Biochemist: The target is a VRR-NUC domain-containing protein from an Elusimicrobiota bacterium: MNIEHGHQVALVNWWALEANRRGIDARTLVAIPNQGRAGGWRQARRGAYMKAEGQRAGMPDLVLFIPSQGYHGLAIELKAPSKTARLSPAQNEMMKILSGQGYVAVVAWGWEDAKDQILSYLGAAR

The starting binder is a nanobody, numbered sequentially along its chain: EVQLVESGGGLVQAGGSLRLSCVASGITIEDRVMAWYRQPPGNERDWVATIWFDNARYADSVKGRFTVSRDNAKNTLYLQMNSLEPEDTATYYCWDLRLNIWGQGTLVTVSS

A model of the two together, with the target as the first chain:
Amino acid sequence: MNIEHGHQVALVNWWALEANRRGIDARTLVAIPNQGRAGGWRQARRGAYMKAEGQRAGMPDLVLFIPSQGYHGLAIELKAPSKTARLSPAQNEMMKILSGQGYVAVVAWGWEDAKDQILSYLGAAR
Amino acid sequence: EVQLVESGGGLVQAGGSLRLSCVASGITIEDRVMAWYRQPPGNERDWVATIWFDNARYADSVKGRFTVSRDNAKNTLYLQMNSLEPEDTATYYCWDLRLNIWGQGTLVTVSS
């Protein structure tokens, strides 16, 4: 389990509790699978299979499918904390596409940063 | 300390124009999701426009009349408001999504 995976699990667990408190279905925070585990020809074959099924390079790790603040949803690229990670060109392009379609797309460093951005996105009553 | 400071509000006749500015300090705004909101007197705060890089979205009530933009060199967010109507009267706030911080607001009054 890499550091980013542990943070994604923590965020999803937190949302399950937060969504329940708000009376919202926890399945509104959705992970976008876009990685293989195996290397070599098996990873290449799995990647081609997933692309044929509509997987897109650069999709953020998670999407929150709740409209707020004039947007249709929040897309989140989740990175390990304490690093200044850069978006890949594919990630930049996908985030621009989502923004043009009425989504907010953000980078979060660690699950607590992602939690805070979800709360900011949802907290219109300020 | 992170601050957003709005300016450029004032009294304007219906049909007129104003440009609001939001100067940011303590953050670099280039890659941030930032927005303008407005609070009409006695009412809730309403979304007006949002920008991320060069992508902007607008509330239906202002689309075609308002334009949000950013000058990264000046670390400043702008709202150009044209064809103003009395219903645009409000205190306008600049907002940063990541930190969930607001400026103090700038009052725009549109007279008929």
């Amino acid at each position: 389990m890499n550091i980013e995976h542990g943070h994604q699990v923590a965020l999803v667990n937190w949302w399950a509790l937060e969504a329940n408190r708000r009376g919202i279905d926890a399945r509104t925070l959705v992970a976008i699978p876009n990685q293989g585990r195996a290397g070599g020809w098996r990873q290449a074959r799995r990647g081609a299979y997933m692309k044929a099924e509509g997987q897109r390079a650069g999709m953020p790790d998670l999407v929150l499918f709740i409209p707020s603040q004039g947007y249709h949803g929040l897309a989140i690229e989740l990175k390990a904390p304490s690093k200044t990670a850069r978006l890949s060109p594919a990630q930049n392009e996908m985030m621009k596409i989502l923004s043009g379609q009425g989504y907010v797309a953000v980078v979060a460093w660690g699950w607590e940063d992602a939690k805070d951005q979800i709360l900011s996105y949802l907290g219109a009553a300020r | 300390e992170v601050q957003l400071v709005e300016s450029g509000g004032g009294l304007v006749q219906a049909g007129g124009s104003l440009r609001l500015s939001c100067v940011a300090s303590g953050i670099t705004i280039e890659d941030r999701v930032m927005a303008w909101y407005r609070q009409p007197p006695g009412n809730e705060r309403d979304w007006v426009a949002t920008i991320w890089f060069d992508n902007a979205r607008y509330a239906d009530s202002v689309k075609g009349r308002f334009t949000v933009s950013r000058d990264n060199a000046k670390n400043t967010l702008y709202l150009q408001m044209n064809s103003l109507e009395p219903e645009d009267t409000a205190t306008y706030y600049c907002w940063d999504l990541r930190l969930n911080i607001w400026g103090q607001g700038t009052l725009v009054t549109v007279s008929s």

Where does it sit?

Structural biologist: On a surface formed by the target's loop at Gln69 to Tyr71, a helix carrying Met95 and Ser99, the strand around Val104, and another helix running through Asp113 and Ser120. The nanobody's CDR2 meets the first helix and Tyr71, CDR3 meets the second helix, and the framework also makes contact. Every structure and effect here is a computed prediction, with no experimental confirmation.

Biochemist: With R98Y in CDR3, how does binding compare with the starting design?

Structural biologist: It is predicted to be worse. The binder's Arg98 forms a salt bridge with the target's Asp113, hydrogen bonds to the backbone of Val107, and packs against Trp109 and Gln117. Tyrosine could still pack, but lacks the charge that probably suits this spot. The variant has no reliable placement, so its contacts are unknown.

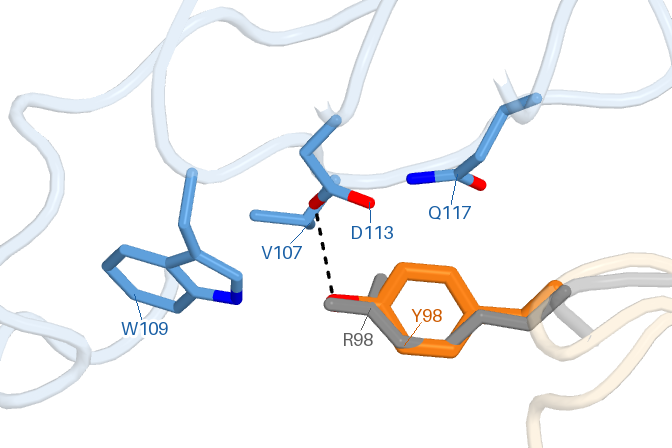
R98Y beside the target's Val107, Trp109, Asp113 and Gln117, with the old side chain in gray, the new one in orange and target residues in blue. Only one of the repeated predictions is pictured each time, with dashes for its possible hydrogen bonds; some don't hold up in repeat predictions, and the text doesn't count them.

Biochemist: What would you anticipate from L97K, next door?

Structural biologist: A large decline in predicted binding. The binder's Leu97 rests against the target's Gln117 and makes a backbone hydrogen bond with Ser120. Lysine finds no convincing pose, perhaps because it brings a charge to a place better suited to a compact, greasy side chain.

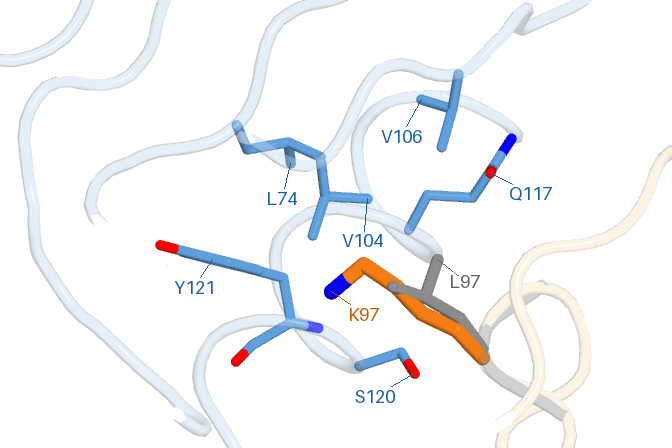
L97K, overlaid on the earlier pose, near the target's Val104, Val106, Gln117, Ser120 and Tyr121.

Biochemist: Would switching to W95V improve our binder?

Structural biologist: No, it is predicted to be a major setback. Trp95, in the binder's CDR3, touches both the target's Gln69 and Ser120. Valine is presumably too small to span that distance, and the docking becomes uncertain.

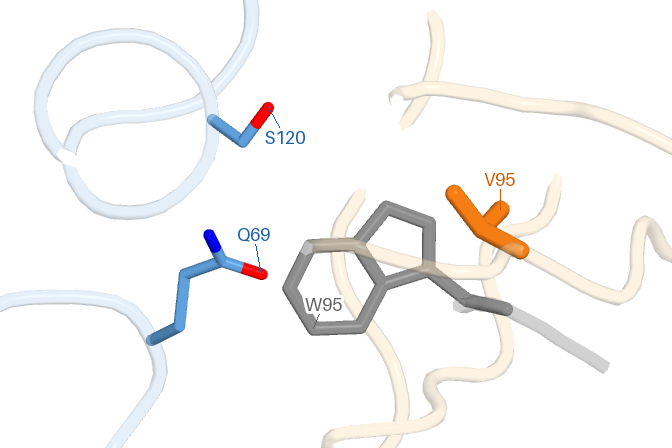
W95V with the target's Gln69 and Ser120.

Biochemist: Take D31K, W52F and N100Q together. Better, worse or a tie?

Structural biologist: Better, in the prediction. In CDR1, Asp31 has no steady partner, whereas Lys31 hydrogen bonds to the target's Asn92. In CDR2, Trp52 packs on the target's Met95, Ser99 and Ala105. Phe52 keeps those, adds Tyr103 and Val104, and makes backbone hydrogen bonds with Tyr71 and Ser99, so the smaller ring may let the loop settle closer. In CDR3, Gln100 packs against the target's Ser120, which Asn100 only grazes.

Elsewhere, the binder's Thr50 gains a backbone hydrogen bond with Tyr71, and its Phe53 now meets Met95 and Lys96. Its Tyr37 and Trp95 lose their contacts with Gln69, and its Trp47 leaves Gly70. No single change can take the credit, but all three carry forward as the best design so far.

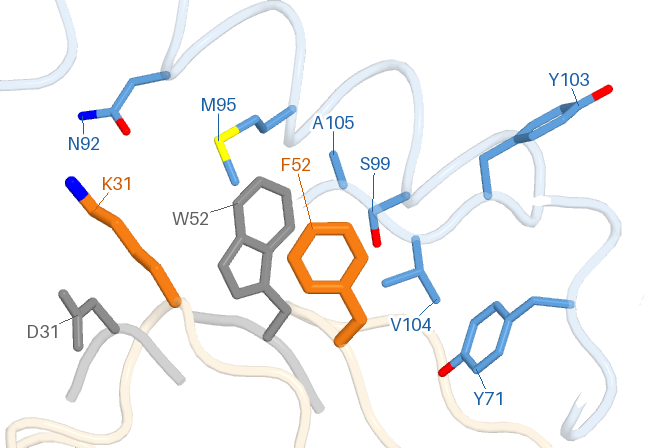
W52F and D31K with the target's Tyr71, Asn92, Met95, Ser99 and Tyr103 to Ala105.

Biochemist: Does K31Y make that a stronger or weaker binder?

Structural biologist: Much weaker, by prediction, and with no dependable pose. The binder's long, flexible Lys31 reaches the target's Asn92, and a rigid ring may be unable to do the same. Still, the starting design docks without that bond, so its loss may be only part of the explanation.

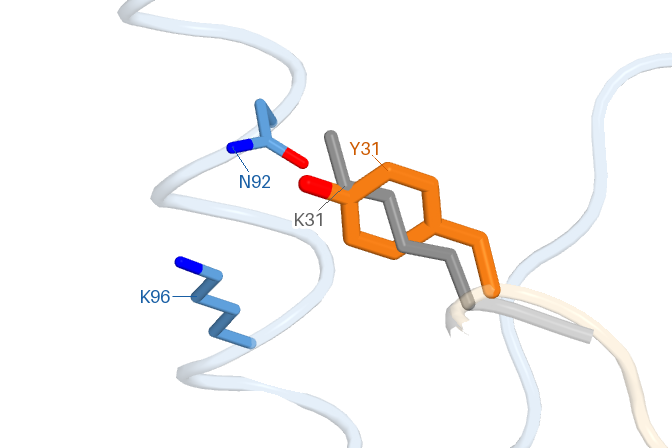
K31Y near the target's Asn92 and Lys96.

Biochemist: How do K31N, N55Y and W95R together affect the favorability of binding?

Structural biologist: It is predicted to drop sharply from the best design so far. Lys31's bond to the target's Asn92 is at stake again. Asn55, in CDR2, packs on the target's Ser99 and has a backbone hydrogen bond with Tyr71, while Trp95 lies against Ser120. The changes shorten the first side chain, enlarge the second and put a charge on the third. No clear pose emerges, and we can't apportion the blame.

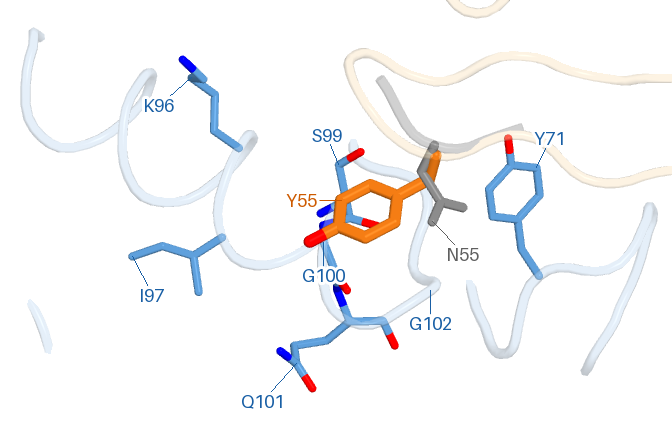
N55Y, overlaid on the earlier pose, near the target's Tyr71, Lys96 and Ser99 to Gly102.

Biochemist: How does a design with F52Y, R57W and L97I compare with the best so far?

Structural biologist: It is expected to bind far worse. The binder's Phe52 is surrounded by the target's helix and strand, possibly leaving no room for a hydroxyl. Arg57, in CDR2, lies against the target's Gly70 and Tyr71, and Leu97 now packs on Gln117, Ser120 and Tyr121. A bulky indole or a differently branched isoleucine could disturb those fits. The placement is unresolved, and any of the three could be responsible.

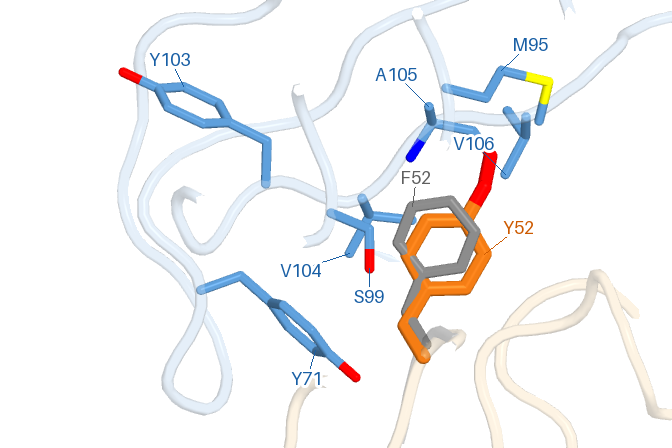
F52Y among the target's Tyr71, Met95, Ser99 and Tyr103 to Val106.

Biochemist: What would you expect from F53I in CDR2?

Structural biologist: A steep decline in modelled binding. The binder's Phe53 covers Met95, Lys96 and Ser99 on the target's helix. Isoleucine is also hydrophobic, yet yields no trustworthy pose, which suggests that the ring's broad, flat face matters.

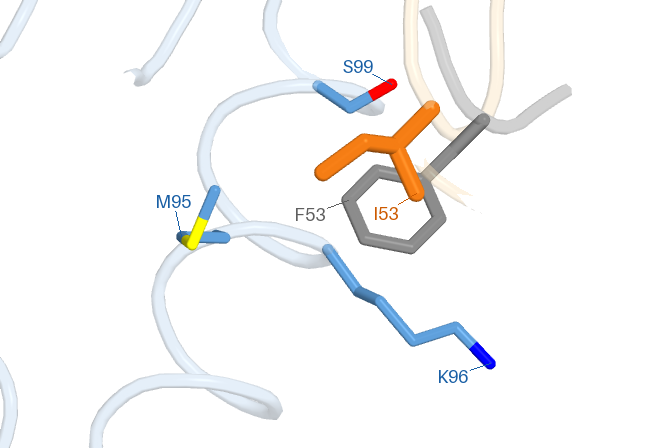
F53I, overlaid on the earlier pose, beside the target's Met95, Lys96 and Ser99.

Biochemist: Would adopting V33S be an improvement?

Structural biologist: No, the prediction is a large setback. Val33, in the binder's CDR1, packs against the target's Val104. Serine is smaller and polar, so it probably gives up that hydrophobic contact, and the nanobody no longer docks convincingly.

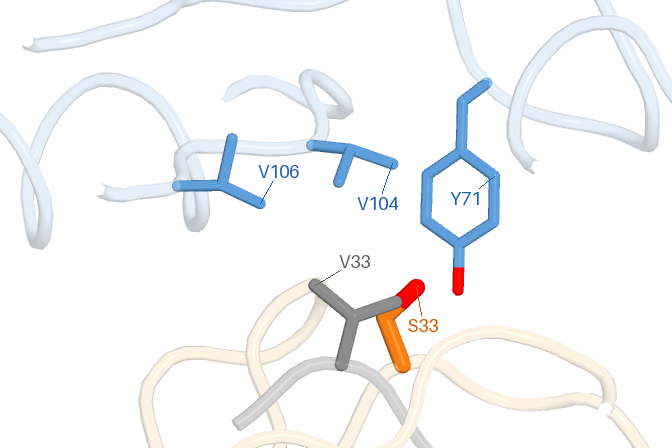
V33S near the target's Tyr71, Val104 and Val106.

Biochemist: How would you label R57Y alone: better, worse or tied?

Structural biologist: Far worse, as predicted, with the pose left uncertain. The binder's Arg57 lies along the target's Gly70 and Tyr71. A stiff aromatic side chain may not follow that loop as a long, flexible one can.

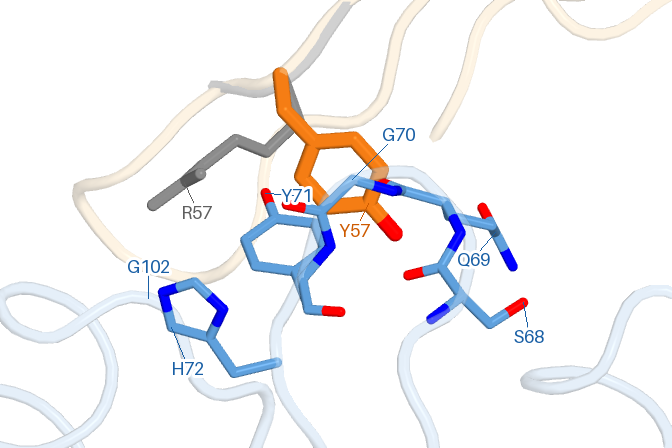
R57Y, overlaid on the earlier pose, beside the target's Ser68 to His72 and Gly102.

Biochemist: Is the I51K variant stronger or weaker?

Structural biologist: Its predicted binding is much weaker, and it has no settled placement. Ile51, in CDR2, only brushes the target's Tyr71, so the contacts don't explain this. In nanobodies this residue usually faces the core, where a charge could unsettle the loop.

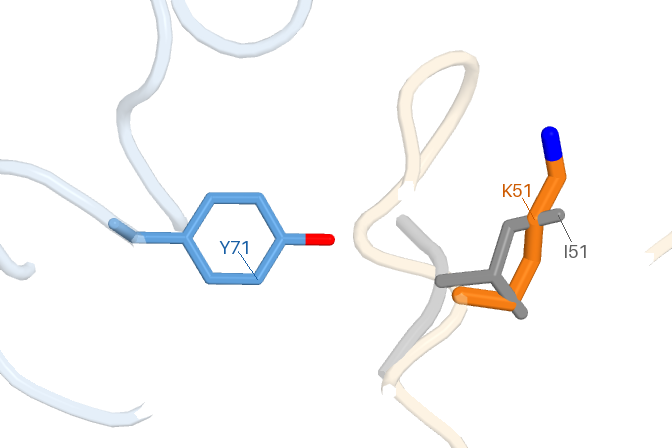
I51K, overlaid on the earlier pose, with the target's Tyr71.

Biochemist: What does R57V do to the favorability of binding?

Structural biologist: The computed favorability falls a long way, without a credible pose. Valine probably can't cover the target's Gly70 and Tyr71 as the binder's arginine does. Since both a ring and a short side chain fare badly, I infer that the position wants arginine's reach, its polar tip, or both.

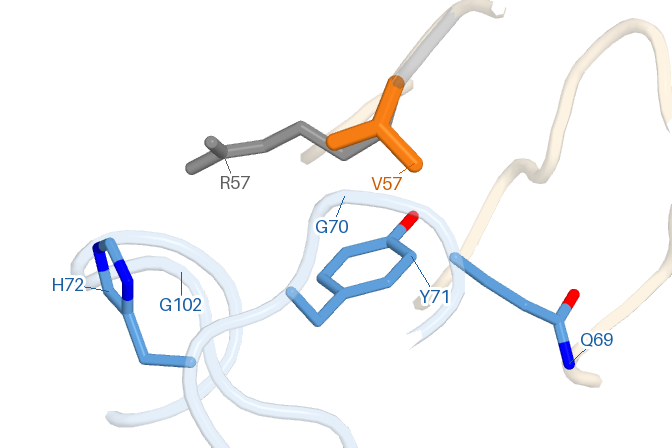
R57V, overlaid on the earlier pose, near the target's Gln69 to His72 and Gly102.

Biochemist: How does F53D compare with the best design so far?

Structural biologist: It is predicted to bind far worse. Aspartate might in principle pair with the target's Lys96, but it removes the ring that packs there and on Met95 and Ser99, and no firm pose appears. As with isoleucine, the lost aromatic surface is the likely cause.

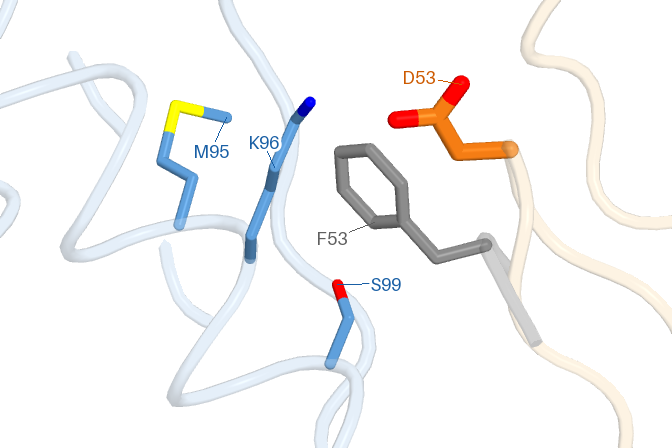
F53D with the target's Met95, Lys96 and Ser99.

Biochemist: What do you anticipate for W95H?

Structural biologist: A large predicted decline, with ambiguous docking. The binder's Trp95 rests on the target's Ser120. Histidine keeps a ring, but a smaller, more polar one. Together with valine and the design containing arginine, it suggests a need for a large hydrophobic surface here.

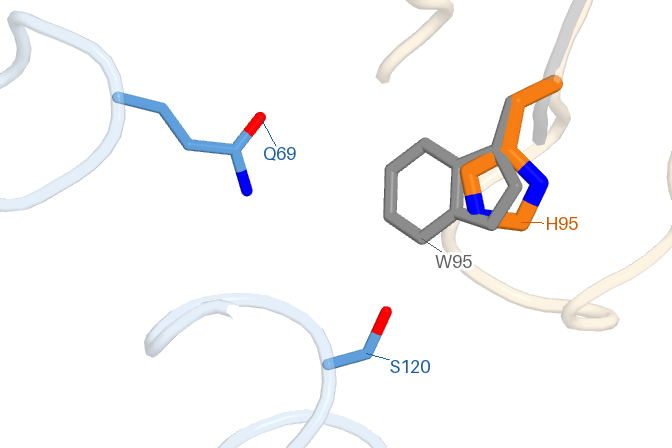
W95H, overlaid on the earlier pose, with the target's Gln69 and Ser120.

Biochemist: Would T50F improve on the best design so far?

Structural biologist: No, it models as a severe setback. Thr50, in the binder's CDR2, hydrogen bonds to the target's Gln69, packs on Gln69 and Tyr71, and has a backbone hydrogen bond with Tyr71. Phenylalanine lacks the hydroxyl and probably crowds that loop. The variant can't be placed with confidence.

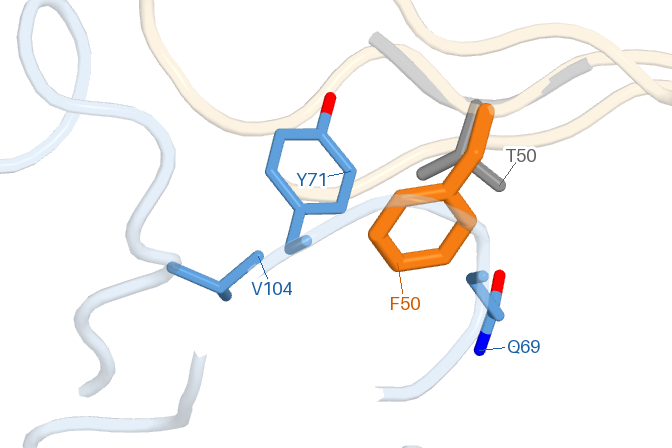
T50F, overlaid on the earlier pose, near the target's Gln69, Tyr71 and Val104.

Biochemist: And Q100N: better, worse or a tie?

Structural biologist: Far better, according to the prediction, so it is kept. The binder's Gln100 packs on the target's Ser120, while the restored asparagine hardly reaches it. The binder's Arg98 also loses its hydrogen bond to the backbone of Val107. These contacts don't explain the gain, though the shorter side chain may suit the shape of CDR3.

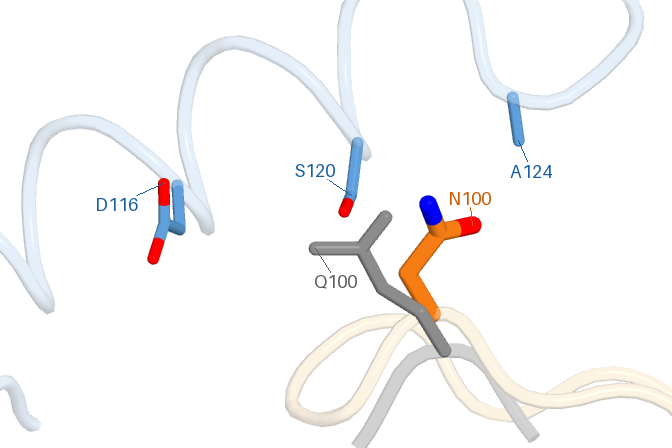
Q100N near the target's Asp116, Ser120 and Ala124.

Biochemist: Which design is best overall?

Structural biologist: That one, which differs from the start only by D31K and W52F: EVQLVESGGGLVQAGGSLRLSCVASGITIEKRVMAWYRQPPGNERDWVATIFFDNARYADSVKGRFTVSRDNAKNTLYLQMNSLEPEDTATYYCWDLRLNIWGQGTLVTVSS

Its predicted binding is far better than the starting design's, with moderate confidence in the interface. The gain belongs to the pair, since neither change appears alone.

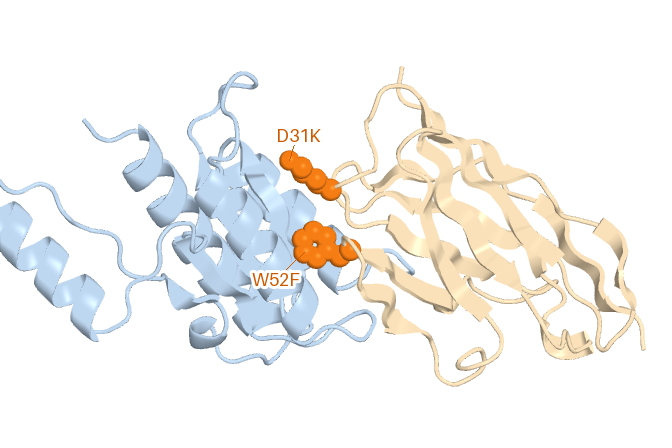
The whole final complex, with the target in pale blue, the binder in pale orange and the side chains that differ from the start as orange spheres.

Biochemist: So what does this target want from a binder?

Structural biologist: The predictions favor two phenylalanines in CDR2: Phe52 between the target's Met95 helix and Val104 strand, and Phe53 across Met95, Lys96 and Ser99. Around them, the binder's small, polar Thr50 and long Arg57 engage the Gln69 to Tyr71 loop, and its Asn55 hydrogen bonds to Ser99. In CDR1, they favor Lys31 reaching the target's Asn92 and a hydrophobic Val33 against Val104. In CDR3, they favor a large Trp95 and an aliphatic Leu97 by the target's Ser120, and a positive Arg98 opposite Asp113.

They argue against shrinking the aromatics at binder positions 53 and 95, putting rings at 31, 50, 57 or 98, shortening 57, using serine at 33, or placing lysine at 51 or 97. At position 100, they prefer asparagine to glutamine, even though it touches the target less.